A nanobody against a bacterial addiction module antidote protein

The surface that this nanobody covers on its target, a bacterial addiction module antidote protein or one domain of it, is mostly helical. Methionines, leucines and a phenylalanine lie there alongside several acidic side chains. All structures and changes in binding described here come from computation, and none has been measured.

Target: MKATKPFDEMVIQMYRDDPALAAEMLNACLKDGNTEEFLLALRHVTKAFGGMPEVARATGLHEKTLYKSLSGKGNPNLKTLIGVAGAMGMRIALVPAEKQHDHQP

Starting nanobody: QVQLVESGGGLVQAGGSLRLSCAASGRTSSLRITAWFRQAPGKEREFVAAVIFRTVTEYADSVKGRFTISRDNAKNTVFLQMNSLKPEDTAVYYCAATASLRDASDPEDYTYWGQGTQVTVSS

Predicted complex (target, then binder):
């Protein structure tokens, strides 16, 4: 199958032009529990905002470790996630779950 | 689970216009790409146009300038305005959607498909 490099470049540029859209994508993936798409979005965001070298410098991790952690079956640690968010000018925060109903009596 | 329903196909003279609609229902909030593909008899399914996120669009070279894809986010509906139709545009047109942001033009990346609507352009 043909490589999708032109599409990836379009997505990367879309995130550069609108970092809020990158955050929206990442948050949507987390909300849906879609880890494969989350990792793909992380790779796009990383490339949009300085690439693996910048995230490596910010986190103190080796580039090779970062590359593997963001691969299709990777499991990035919290430090990596914080580093990628920081590169795009964002921070990670926890929010209450949706549908804040009445308390149970 | 998402259902897609196409409408607007039909028979039209060369040079004419048609507007296709794709109404999405179900768990649509996770969809990232909605696209149109088409398949003529004896040919492979080919990419026509896609809407990525809210406003970004991509087109096959063969339809640029003649076809316009648009989205009504409030109604979960995507439209394909087809102008200056040619006999070569004759095909079954399929609406497709995916939560993946991988490749708008590859039908294998699409999870949900409509049943298709026939467009026939006579000379």
């Amino acid at each position: 199958m043909k490589a999708t490099k032109p599409f990836d470049e379009m997505v990367i540029q879309m995130y550069r032009d609108d970092p809020a859209l990158a955050a929206e994508m990442l948050n949507a993936c987390l909300k849906d529990g879609n880890t494969e798409e989350f990792l793909l979005a992380l790779r796009h965001v990383t490339k949009a905002f300085g690439g693996m070298p910048e995230v490596a410098r910010a986190t103190g991790l080796h580039e090779k470790t970062l590359y593997k952690s963001l691969s299709g079956k990777g499991n990035p640690n919290l430090k990596t996630l914080i580093g990628v968010a920081g590169a795009m000018g964002m921070r990670i925060a926890l929010v209450p779950a949706e549908k804040q109903h009445d308390h149970q009596p | 689970q998402v259902q897609l329903v196409e409408s607007g196909g039909g028979l039209v003279q060369a040079g004419g216009s048609l507007r296709l609609s794709c109404a999405a229902s179900g768990r649509t909030s996770s969809l990232r790409i909605t696209a149109w593909f088409r398949q003529a008899p004896g040919k492979e399914r080919e990419f026509v146009a896609a809407v990525i996120f809210r406003t970004v669009t991509e087109y096959a070279d063969s339809v640029k300038g003649r076809f316009t894809i648009s989205r009504d986010n409030a109604k979960n509906t995507v439209f394909l305005q087809m102008n200056s139709l040619k006999p070569e545009d004759t095909a079954v047109y399929y609406c497709a959607a995916t939560a993946s942001l991988r490749d708008a033009s590859d039908p294998e990346d699409y999870t949900y498909w409509g049943q298709g609507t026939q467009v026939t352009v006579s000379s």

Residues are numbered sequentially along each chain, without an antibody numbering scheme. Each mutant is made from, and compared with, the best design so far, called the working design.

L101I alters a CDR3 leucine that rests on target F7 and V11 and hydrogen-bonds to target E37 through its backbone. The variant looks like a worse binder than the working design in the prediction. No reliable pose emerges; branching next to the backbone may fit poorly here.

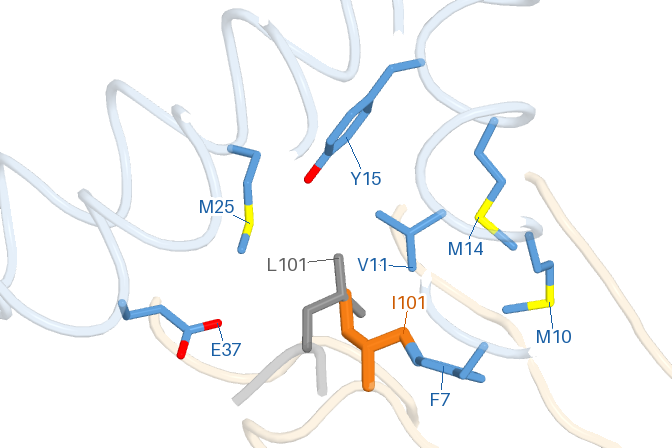
L101I near target F7, V11 and E37, with the old side chain gray, the new one orange and target residues blue. Throughout, dashed lines are the polar contacts of just the one model drawn; the description keeps to bonds found in a majority of the models.

I33Y changes a CDR1 residue that only grazes target F7. If it were made, binding would probably be compromised. The complex cannot be modelled with confidence, and a lack of room for the ring is only a guess.

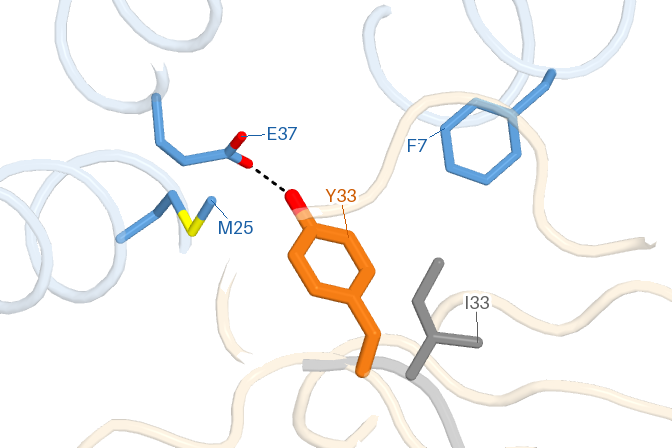
I33Y beside target F7, M25 and E37.

F53K puts lysine in place of a CDR2 ring lying against target M14, L21 and M25. The model suggests that this hinders recognition. The mutant finds no convincing placement, plausibly because a charge suits this nonpolar patch poorly.

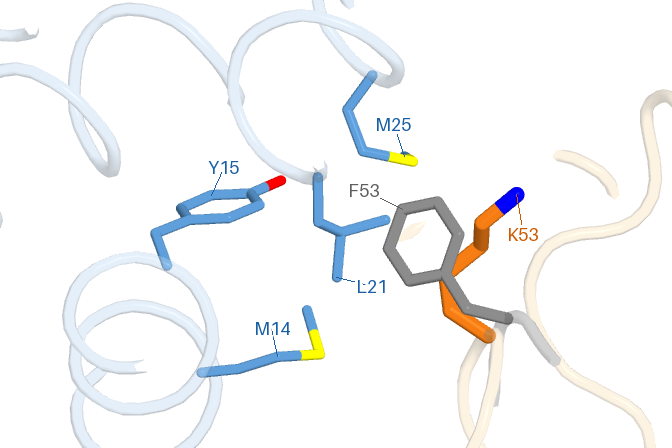
F53K with target M14, L21 and M25.

E58F replaces a CDR2 glutamate in marginal contact with target M10. In its presence, predicted binding appears greatly enhanced. The ring packs against target P6, F7 and M10, probably burying nonpolar surface that a carboxylate covers poorly. Elsewhere, binder F53 reaches target E24, and binder L101 leaves target F7 and V11. This mutant becomes the working design.

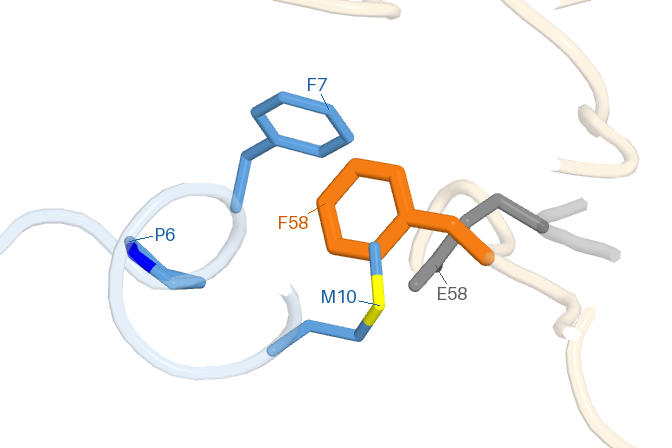
E58F with target P6, F7 and M10.

L101M returns to the CDR3 leucine, which now lies against target M25 and still bonds to E37. The modelled variant looks like neither a better nor a worse binder. Methionine keeps both contacts and adds target V11, while binder R32 forms a salt bridge with target D32. However, binder F53 loses target M14 and binder R102 loses target L40, so gains and losses may cancel. Leucine stays.

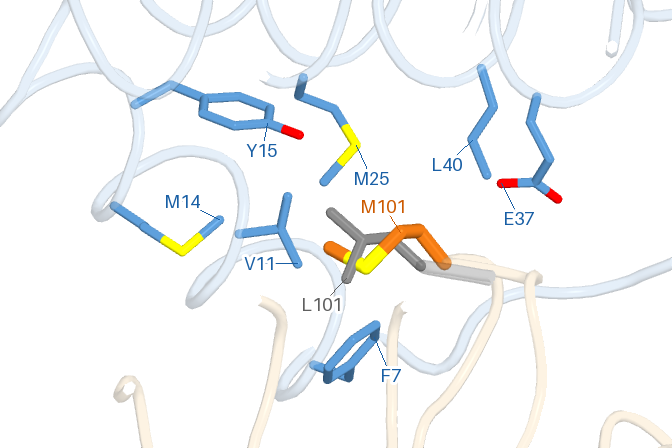
L101M among target V11, M25 and E37.

F53P removes the ring that spans target M14, L21, E24 and M25. With this replacement, binding would probably be weakened. Proline touches only L21, and although binder R54 gains a salt bridge to target D18 and packs on L21, this apparently cannot make up for the uncovered surface.

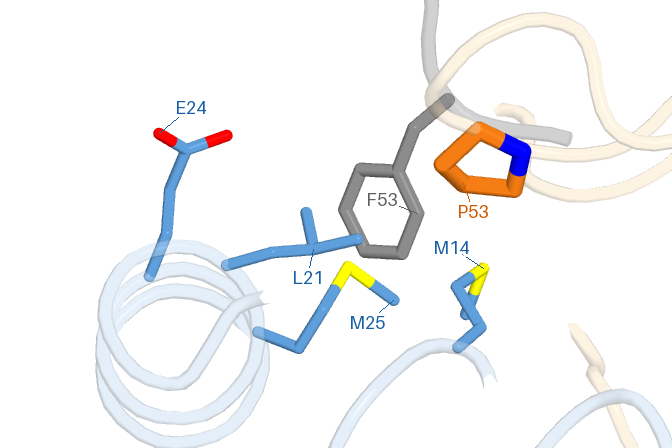
F53P with target M14, L21, E24 and M25.

D103V changes a CDR3 aspartate that just brushes target F7. The model suggests that it severely hinders recognition. No dependable pose is found, and so faint a contact does not explain the loss. The aspartate may help shape the loop.

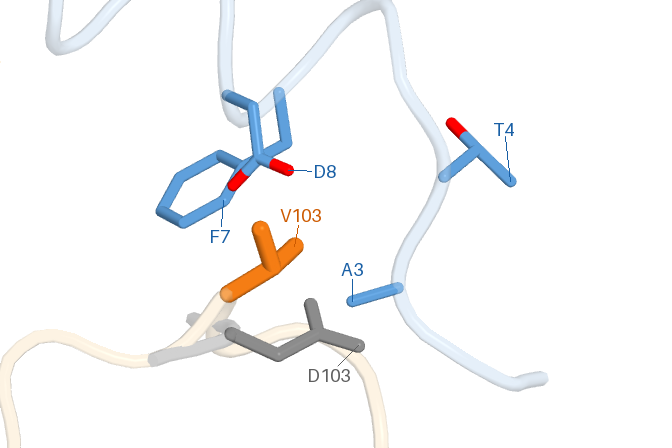
D103V near target F7 and D8.

T55D adds a negative charge at a CDR2 position with no lasting target contact. Predicted binding appears diminished. The aspartate also stays clear of the target, and binder F53 loses target E24, but these contacts leave the cause uncertain.

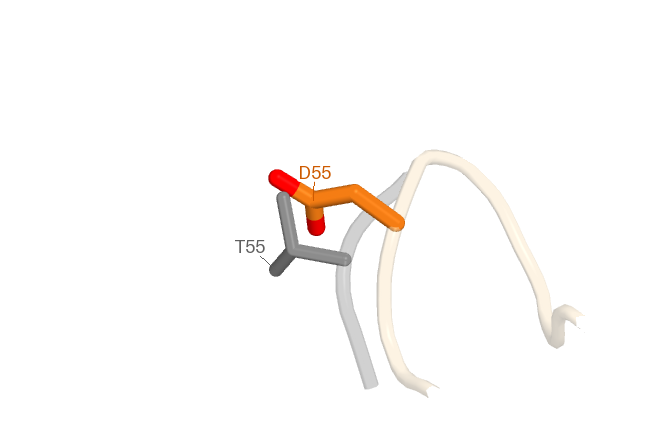
T55D, with no target residue close enough to be drawn.

F53R substitutes arginine for the ring on target M14, L21, E24 and M25. The variant looks like a much worse binder in the model and has no trustworthy pose. Even with E24 nearby, the site seems to need a broad nonpolar face, which lysine, proline and arginine all lack.

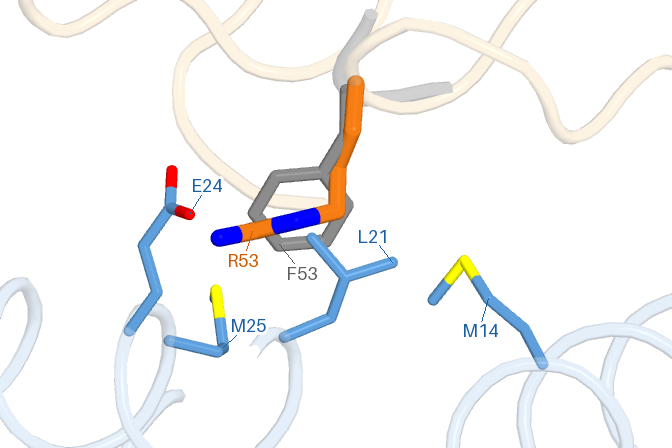
F53R laid onto the earlier design's pose, with target M14, L21, E24 and M25.

V56L enlarges a CDR2 valine that sits on target M10 and M14. If it were made, binding would probably be badly compromised. Leucine touches the same methionines, but binder I52 loses target M10 and binder F53 loses target E24. Its shape may disturb the neighbouring packing without covering anything new.

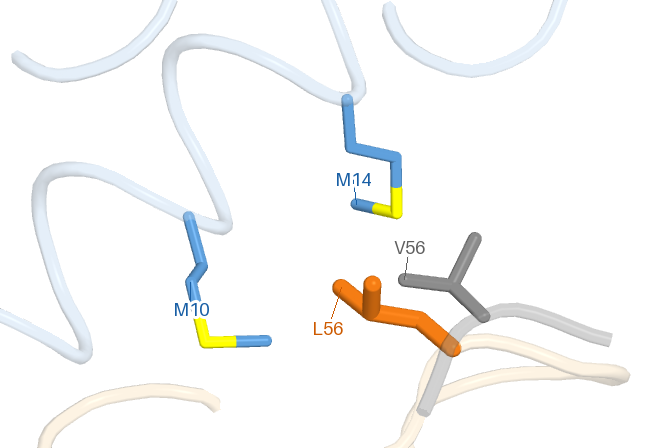
V56L against target M10 and M14.

F58L exchanges the ring on target P6, F7 and M10 for a smaller aliphatic group. The model suggests that this impairs recognition. Leucine only skims F7. Binder L101 regains target V11, but binder I33 loses target F7 and binder V56 loses target M10. Nonpolar character alone seems insufficient without the ring's breadth.

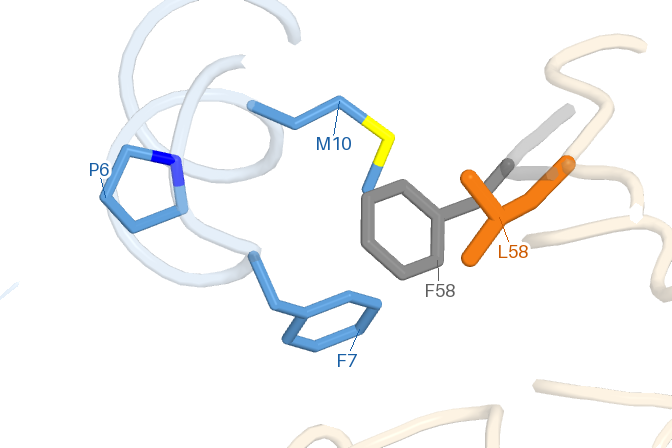
F58L with target P6, F7 and M10.

F58R places a long, charged side chain on that same patch of P6, F7 and M10. In its presence, predicted binding appears sharply diminished. Of the three, arginine retains only F7; binder L101 regains target F7, while binder F53 loses target E24. As with glutamate, charge is probably a poor match for this surface.

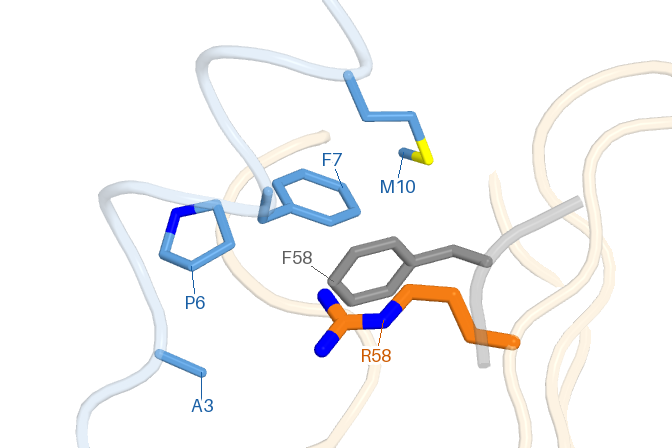
F58R with target P6, F7 and M10.

S100I replaces a CDR3 serine that hydrogen-bonds to target E37. The variant is predicted to be a worse binder than the working design. Isoleucine merely leans on E37, while binder L101 recovers target F7 and V11 and binder I33 loses F7. The likely cost is a carboxylate deprived of a polar partner.

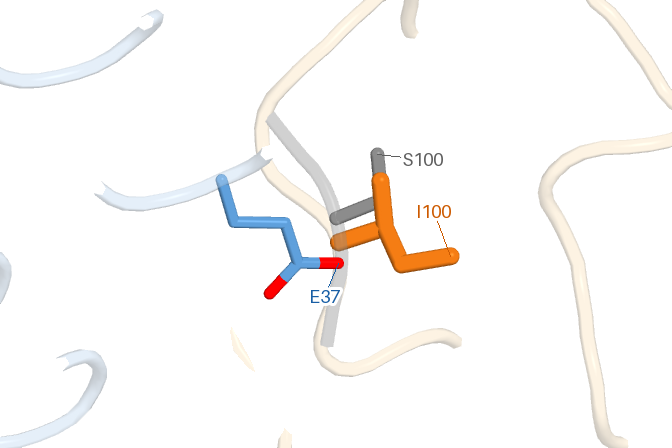
S100I beside target E37.

L101W brings a bulky indole to the position that contacts target M25 and E37. Binding would probably be severely compromised, and no credible pose results. Since methionine is tolerated and isoleucine is not, this site may require a medium-sized chain without branching near the backbone.

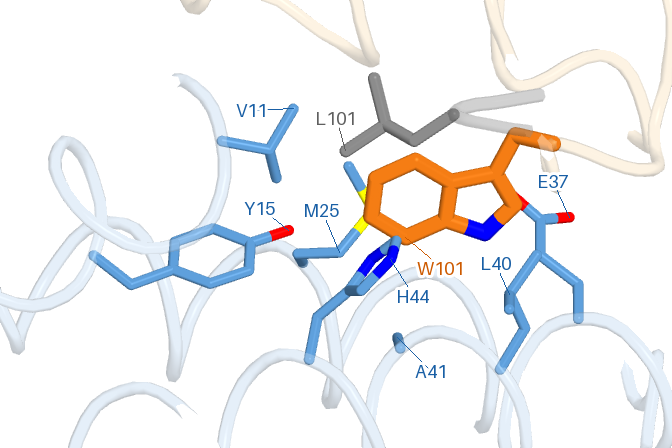
L101W among target V11, Y15, M25, E37 and L40.

R102G removes a CDR3 side chain that forms salt bridges with target E36 and E37 and lies along L40. The model suggests that this strongly hinders recognition. The nanobody cannot be placed reliably; glycine offers neither charge nor side-chain packing and may loosen the loop.

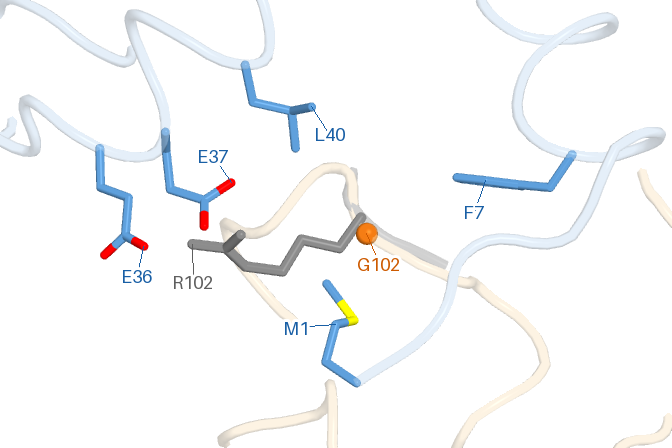
R102G with target E36, E37 and L40.

R102F trades the same arginine, with its contacts to E36, E37 and L40, for an uncharged ring. Predicted binding appears greatly diminished, again without a settled pose. Bulk apparently cannot substitute for a long, positive side chain beside the two glutamates.

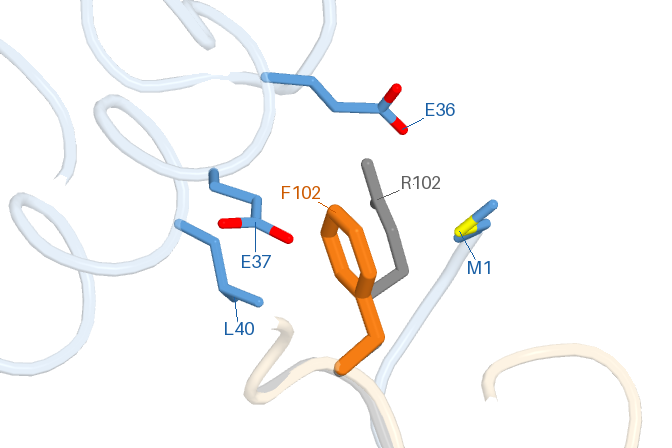
R102F with target E36, E37 and L40.

V56Y sets an aromatic ring where valine contacts target M10 and M14. The modelled variant looks like a better binder than the working design. Tyrosine keeps both methionines and extends to target L21. Given the result with leucine, the benefit probably comes from its flat shape and reach more than from added bulk. The replacement is kept.

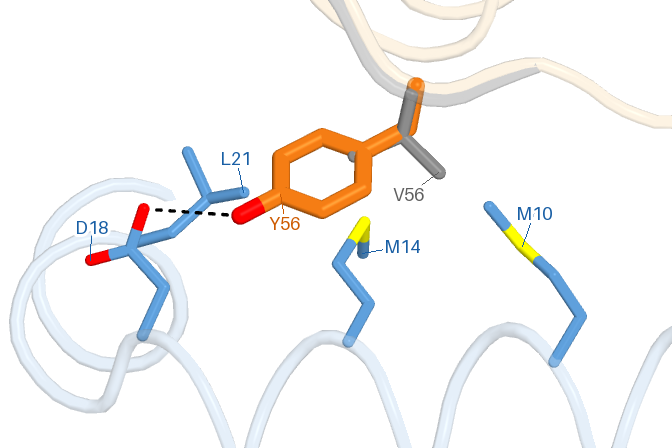
V56Y with target M10, M14, D18 and L21.

The best design overall is V56Y/E58F. It is predicted to bind far better than the starting nanobody, although its modelled interface is only moderately confident.

Final nanobody: QVQLVESGGGLVQAGGSLRLSCAASGRTSSLRITAWFRQAPGKEREFVAAVIFRTYTFYADSVKGRFTISRDNAKNTVFLQMNSLKPEDTAVYYCAATASLRDASDPEDYTYWGQGTQVTVSS

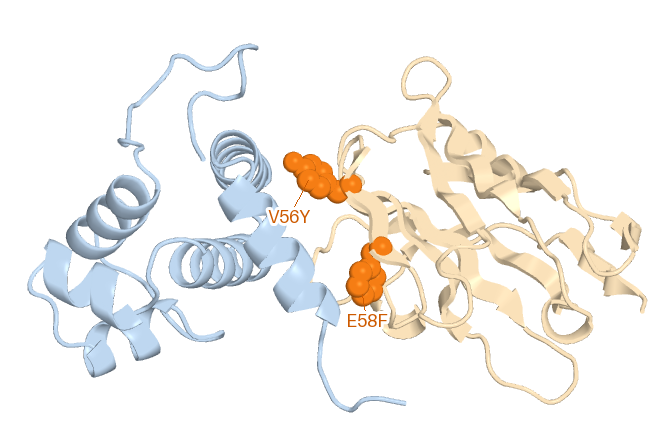
The final complex, with the target pale blue, the nanobody pale orange and the side chains at 56 and 58 as orange spheres.

Against this target, the predictions favor a row of aromatic CDR2 side chains over the nonpolar surface: binder F58 on target P6, F7 and M10, binder Y56 on M10, M14 and L21, and binder F53 on M14, L21 and M25. Binder R32, I33, I52 and A104 supply further packing. In CDR3 they favor a hydrogen-bonding serine at 100 facing target E37, leucine or methionine at 101, and arginine at 102, although in the final model that arginine retains its contact with target L40 without the earlier salt bridges.

The predictions disfavor charge at binder positions 53 and 58, proline at 53, leucine at 56 or 58, isoleucine at 100 or 101, tryptophan at 101, and loss of the arginine at 102. They also favor leaving I33, T55 and D103 alone, even though these residues touch the target little or not at all.